Engineer: What is the target?

Analyst: It is the polyisoprenoid-binding protein YceI from Bacteroidota, possibly just one domain of it. The site is a face of β-strands with neighbouring loops.

Engineer: Here is the target sequence: METQTATATTWSIDPTHSDIQFKVKHLVISTVTGSFGQYEGQVETIGDDFADAKISFSADINSISTGQEQRDGHLKSAEFFDAEQFPKLTFVSTSMTKTGDDTYSLTGDLTIHGVTKPVTLKVEHGGQMVDFYGQTKAGFEAAGTIKRKEFGLTWDGVTEAGGVVVSDDVKLVLNVQLTKQA

And here is the starting minibinder: QKLIMMIIEDMEYLQERLEALEEEEDDDDDDDEEGKARRRRRRIMRKMARRYMQELEELYKELMQ

The predicted pose of the binder on its target:
Amino acid sequence: METQTATATTWSIDPTHSDIQFKVKHLVISTVTGSFGQYEGQVETIGDDFADAKISFSADINSISTGQEQRDGHLKSAEFFDAEQFPKLTFVSTSMTKTGDDTYSLTGDLTIHGVTKPVTLKVEHGGQMVDFYGQTKAGFEAAGTIKRKEFGLTWDGVTEAGGVVVSDDVKLVLNVQLTKQA
Amino acid sequence: QKLIMMIIEDMEYLQERLEALEEEEDDDDDDDEEGKARRRRRRIMRKMARRYMQELEELYKELMQ
Repeated sequence: METQTATATTWSIDPTHSDIQFKVKHLVISTVTGSFGQYEGQVETIGDDFADAKISFSADINSISTGQEQRDGHLKSAEFFDAEQFPKLTFVSTSMTKTGDDTYSLTGDLTIHGVTKPVTLKVEHGGQMVDFYGQTKAGFEAAGTIKRKEFGLTWDGVTEAGGVVVSDDVKLVLNVQLTKQA
Repeated sequence: QKLIMMIIEDMEYLQERLEALEEEEDDDDDDDEEGKARRRRRRIMRKMARRYMQELEELYKELMQ
């Protein structure tokens, strides 16, 4: 008797075709965009859509890039992420609810800097295609906002840096492609 | 030689796909939820196709060195 359900599918995040970004307001009118260059994730689906999917994700804090080496070094330091003590950002889903034809509300436990808080993301599914190598790929956009100080990331711009306040709001901007696993 | 032809064929397919998605958007003026969903799907699919096109263009460039 086959024990496999026809509805169970495992997907892996495709880091070559995904962008895991965050955006923070700086200097009133400017925005600092950062990204993580090393990450992995798994999505387990039940059925034909992504409702009730189980999602796990991990990103290396040391892979952070904002386009300026000094800022990147500071973000990794004990004044901010403290990558030596807390090398990973993790997310583990607690619910994935369909909110429209191709939209979902994804809630899960986000851990940054040793602090775990629930976060909710708005997820939009674009569809599927087969890539050059014959792999089935699914495309998504996801967004949400977190408060960095709730995770203990409380550093603010100081007068030496021009006295400009860095926003507590961090916008998460995710462009994700998943590859269906065999 | 065969690999280069496969790359060209996939690039042509992706270009036709992108042009078809652009034609659908030009003709789509619905503001209801179904129309919004179609525009959203097209936006995300165009991004996927453009990234694959870029990857193939880079591979083609490397093979022609």

How do they meet?

Analyst: The binder's second helix lies across the strands, over target G126, M129 and G139, flanked by acidic E124 and E141 and by loop residue H17. Both binder helices touch target F132. All structures and binding changes here are predictions, not measurements.

Engineer: Taking the starting design as the current lead, what does R51H/L56V do?

Analyst: It underperforms in silico. In the lead, binder R51 hydrogen-bonds to the backbone of target H17 and forms a salt bridge with D19, while binder L56 rests against target F132. Both replacements have less reach, but the variant cannot be placed reliably, so the cause is uncertain.

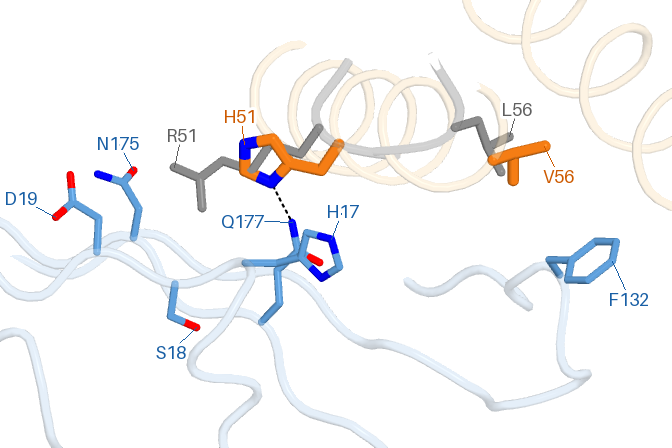
R51H/L56V near target H17, D19 and F132, with old side chains gray, new ones orange and target residues blue. Throughout, dashed lines are the polar contacts of just the one model drawn; only those that persist from model to model count as bonds in the text.

Engineer: What about R43N/Y52L?

Analyst: It is level with the lead by the score and is not kept. Binder N43 gives up the salt bridges to target E124 and E141. L52 still touches target H17 and D131 but loses M129, K137 and the hydrogen bond to Q177, and R51's bridge to D19 also goes. Binder R41 picks up a salt bridge to E124, which may partly compensate.

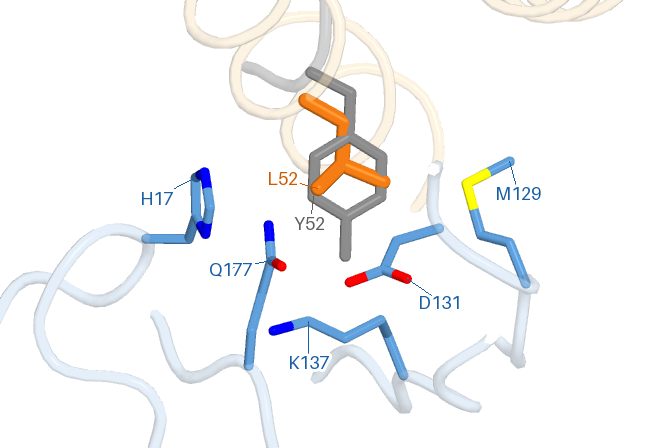
Y52L with target H17, M129, D131, K137 and Q177.

Engineer: How does K47M/R51E fare?

Analyst: This variant is inferior by the score. Methionine cannot reproduce binder K47's salt bridge to target E141 or its hydrogen bond to N175, and glutamate reverses the charge that paired with target D19. Either could matter, though no dependable arrangement emerges to show which.

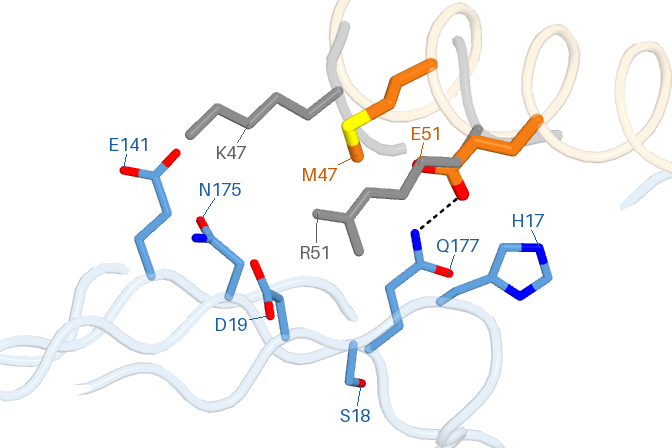
K47M/R51E with target H17, D19, E141 and N175.

Engineer: And R17M/I44V?

Analyst: The pair underperforms in silico. Binder R17 only grazes target M129, whereas I44 lies over G126 and G139, between E124 and E141. Glycines leave room for a partner's side chain, and valine may fill it less well. That is an inference, since the variant's position on the target is unresolved.

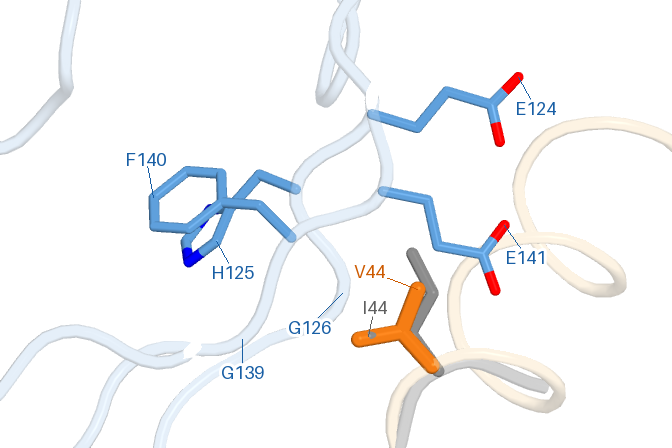
I44V with target E124, G126, G139 and E141.

Engineer: What happens with R40Y/R51F?

Analyst: By the score, it is inferior. Binder R40 lies against target E124, and R51 engages H17 and D19. Neutral rings in place of these arginines may suit the acidic surroundings poorly, but the modelled complex is too uncertain to say.

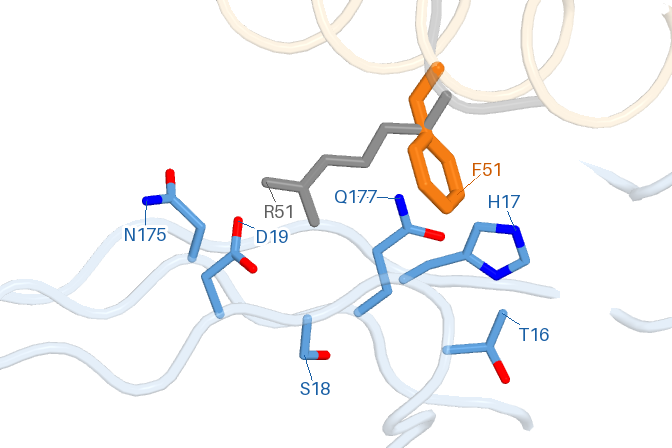
R51F, laid onto the earlier design's pose, near target H17, D19 and Q177.

Engineer: How about R41H/R43K?

Analyst: It underperforms the lead in silico, with no trustworthy placement. Binder R41 bridges to target D102 and touches G126, and histidine is shorter and mostly uncharged. Lysine keeps R43's charge, and the R43N variant held level without it, so I tentatively suspect the swap at 41.

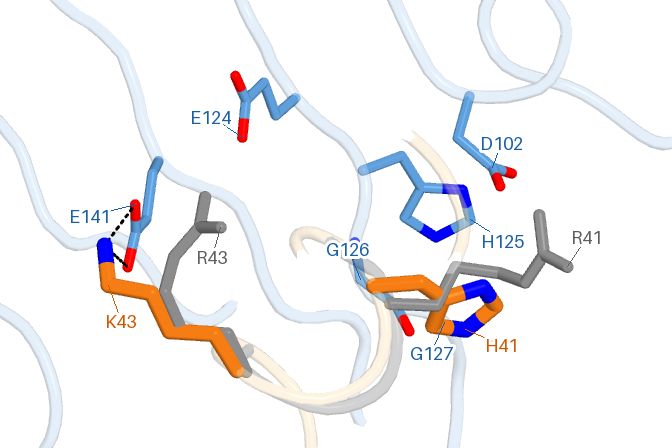
R41H/R43K with target D102, E124, G126 and E141.

Engineer: What does D10F/L56M give?

Analyst: It outperforms the starting design in silico by a wide margin and becomes the current lead. Binder D10 touched target F132, and F10 meets both F132 and D131. M56 keeps leucine's contact with F132. Elsewhere, binder E55 settles against target H17, while Y52 leaves K137. An aromatic ring plausibly suits F132 better than a carboxylate does, and it removes a negative charge near D131. The swaps arrive together, however, so they share the credit.

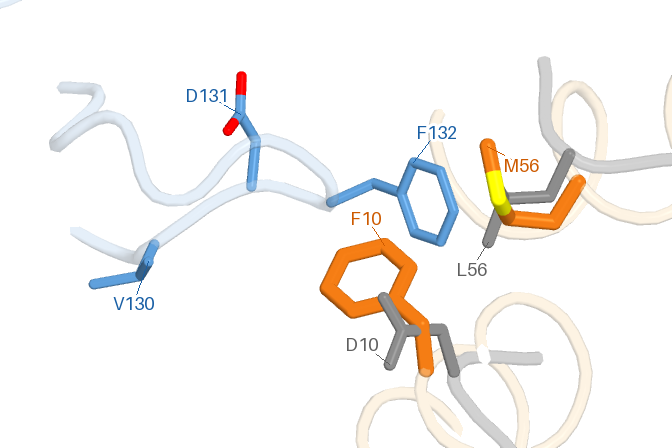
D10F/L56M with target V130, D131 and F132.

Engineer: From that lead, what about F10L/Y52L?

Analyst: It is far inferior by the score, and the prediction finds no reliable fit. Both swaps remove rings: binder F10 against target D131 and F132, and Y52 against H17, M129, D131 and Q177. Y52L was tolerated alongside R43N, which points toward position 10, though the background differs.

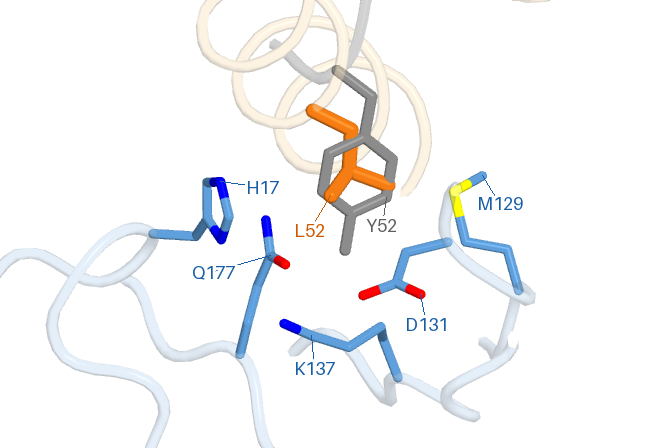
Y52L beside target H17, M129, D131 and Q177.

Engineer: And I44P/A49L?

Analyst: It underperforms heavily in silico. Binder P44 trades target G139 for F140, and L49 only brushes M129, where alanine sat snugly. Binder R40's bridge to E124, R41's contact with G126 and M45's with M129 also disappear. Proline lacks the backbone hydrogen-bond donor a helix needs, so distortion could explain these scattered losses, as could leucine's extra bulk.

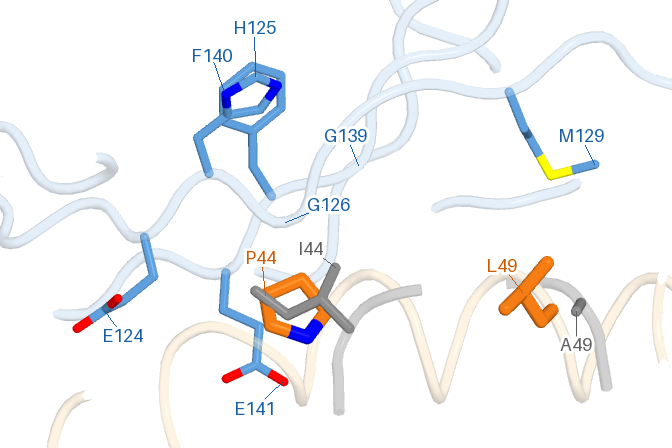
I44P/A49L with target E124, G126, M129, G139 and F140.

Engineer: How does Y52N/E55M compare?

Analyst: It is inferior to the lead by the score. Binder N52 retains only target M129, losing H17, D131 and the hydrogen bond to Q177. M55 touches target T16 and H17 but lacks glutamate's hydrogen bond to H17. Binder I44 gains F140 while M45 loses M129. Reduced coverage and lost polar bonds probably outweigh the additions.

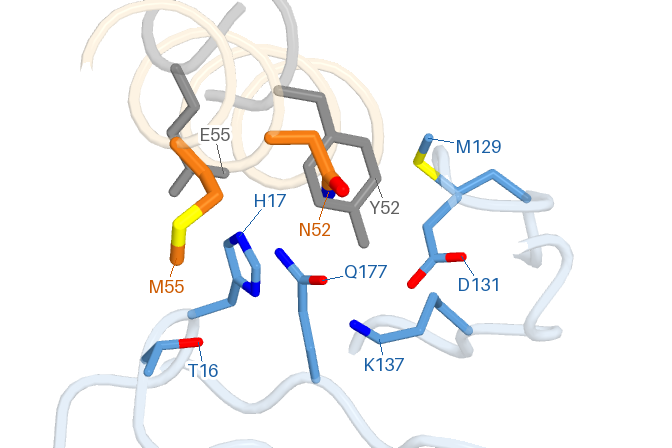
Y52N/E55M with target T16, H17, M129 and Q177.

Engineer: What comes of F10L/A49S?

Analyst: In silico, it underperforms by a large margin. Binder L10 keeps target F132 but no longer reaches D131, and the more polar S49 hardly meets M129. Binder L3 also leaves F132, and E55 sits less closely against H17. Both F10L variants fall steeply, suggesting leucine cannot stand in for the ring, although each carries another swap.

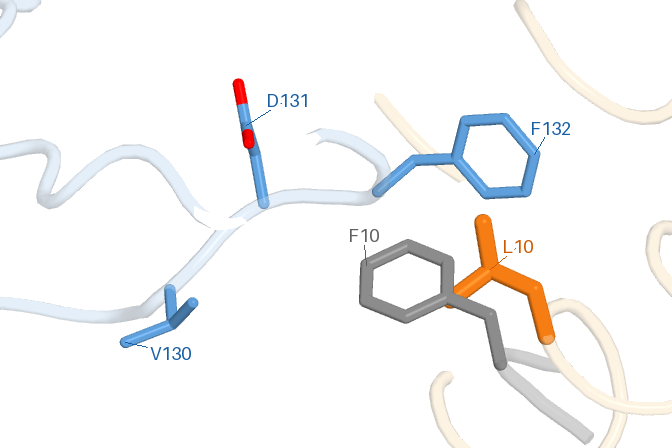
F10L with target V130, D131 and F132.

Engineer: What about F10N/M45L?

Analyst: The score rates it inferior. Binder L45 preserves methionine's contacts with target G126, G127 and M129. N10 touches only F132, and binder Y52 also loses D131, so the visible losses centre on that loop. The drop is milder than in the F10L variants, so greasiness alone at position 10 does not explain the pattern.

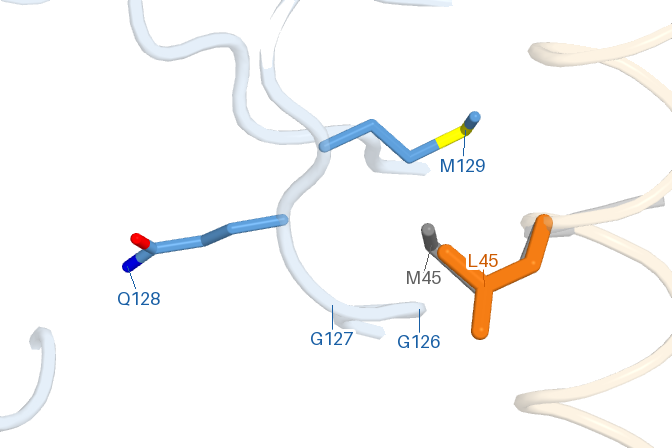
M45L with target G126, G127 and M129.

Engineer: And L14F/I44L?

Analyst: It is far inferior by the score. Binder F14 makes fuller contact with target M129, L44 exchanges E124 for F140, and Y52 regains K137. These contacts do not account for so large a fall. Leucine's different branching may fit the glycine patch poorly, or the new ring may crowd the binder's helices.

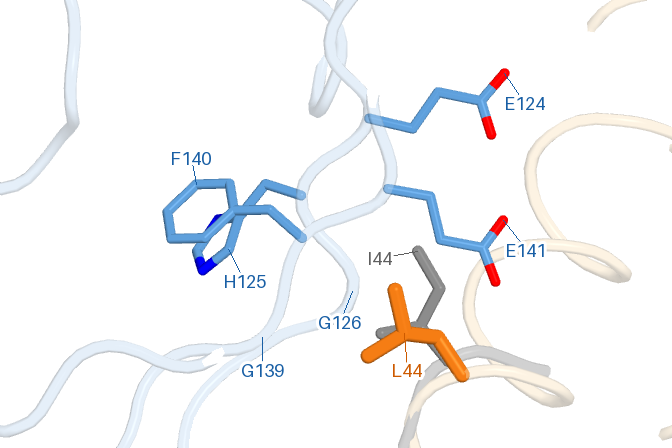
I44L with target E124, G126, G139, F140 and E141.

Engineer: How does Y13F/R40H do?

Analyst: It ties by the score, so the lead stays. Binder F13 rests against target M129, which tyrosine only skimmed. H40 loses the salt bridges that R40 makes to target D102 and E124 in this lead, but still touches E124 and hydrogen-bonds to it. The changes may cancel, or both may matter little.

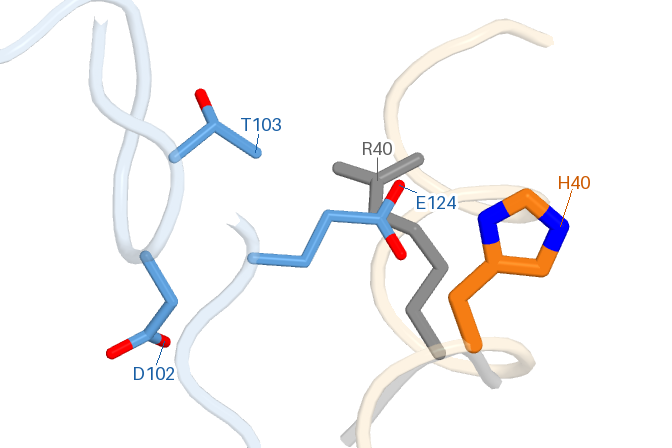
R40H with target D102, T103 and E124.

Engineer: What does R51D/E55D do?

Analyst: It outperforms the lead in silico and replaces it. Binder D51 gives up the D19 salt bridge and the bond to H17's backbone, but stays against target H17 and hydrogen-bonds to Q177. D55 keeps a hydrogen bond to H17. Binder K47 leaves target E141 and N175 to bond with H17's backbone, I44 gains F140, and Y52 trades D131 for K137. The short acids seem to permit a different polar network. Position 51 evidently need not be positive, so charge alone is a poor explanation for the earlier variants there.

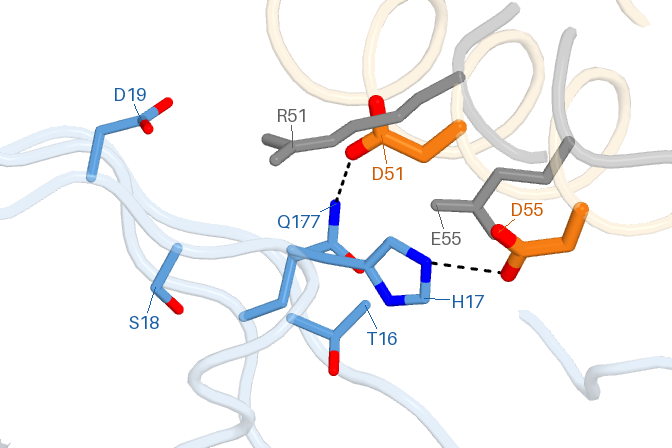
R51D/E55D with target H17, D19 and Q177.

Engineer: Which design is best overall?

Analyst: That one, carrying D10F/R51D/E55D/L56M. It is far superior to the start by the score, and its modelled interface is confident. Its sequence is: QKLIMMIIEFMEYLQERLEALEEEEDDDDDDDEEGKARRRRRRIMRKMARDYMQDMEELYKELMQ

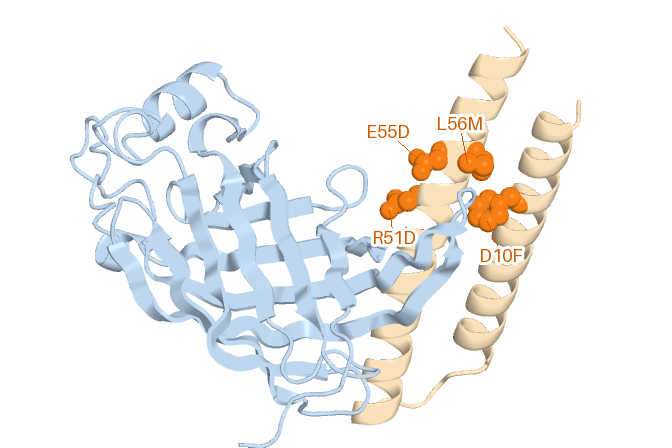
The final complex, with the target pale blue, the binder pale orange and side chains that differ from the start as orange spheres.

Engineer: So what does this target want from a binder?

Analyst: The predictions favor a nonpolar cluster around target F132, with an aromatic ring at binder position 10 supported by L3, M6, I7 and M56. Over the glycine-rich strands and target M129, they favor keeping binder I44, M45, M48 and a small A49. Binder R41 and R43 supply positive charge for target D102 and E141, although 43 and 40 appear more forgiving. Around target H17 and Q177, they favor hydrogen-bonding side chains: binder K47, Y52 and aspartates at 51 and 55.

They disfavor leucine or asparagine at 10, valine, leucine or proline at 44, leucine or serine at 49, and stripping hydrogen bonds from 52 and 55 together. Every variant pairs its swaps, so each single-position preference remains an inference about predicted binding.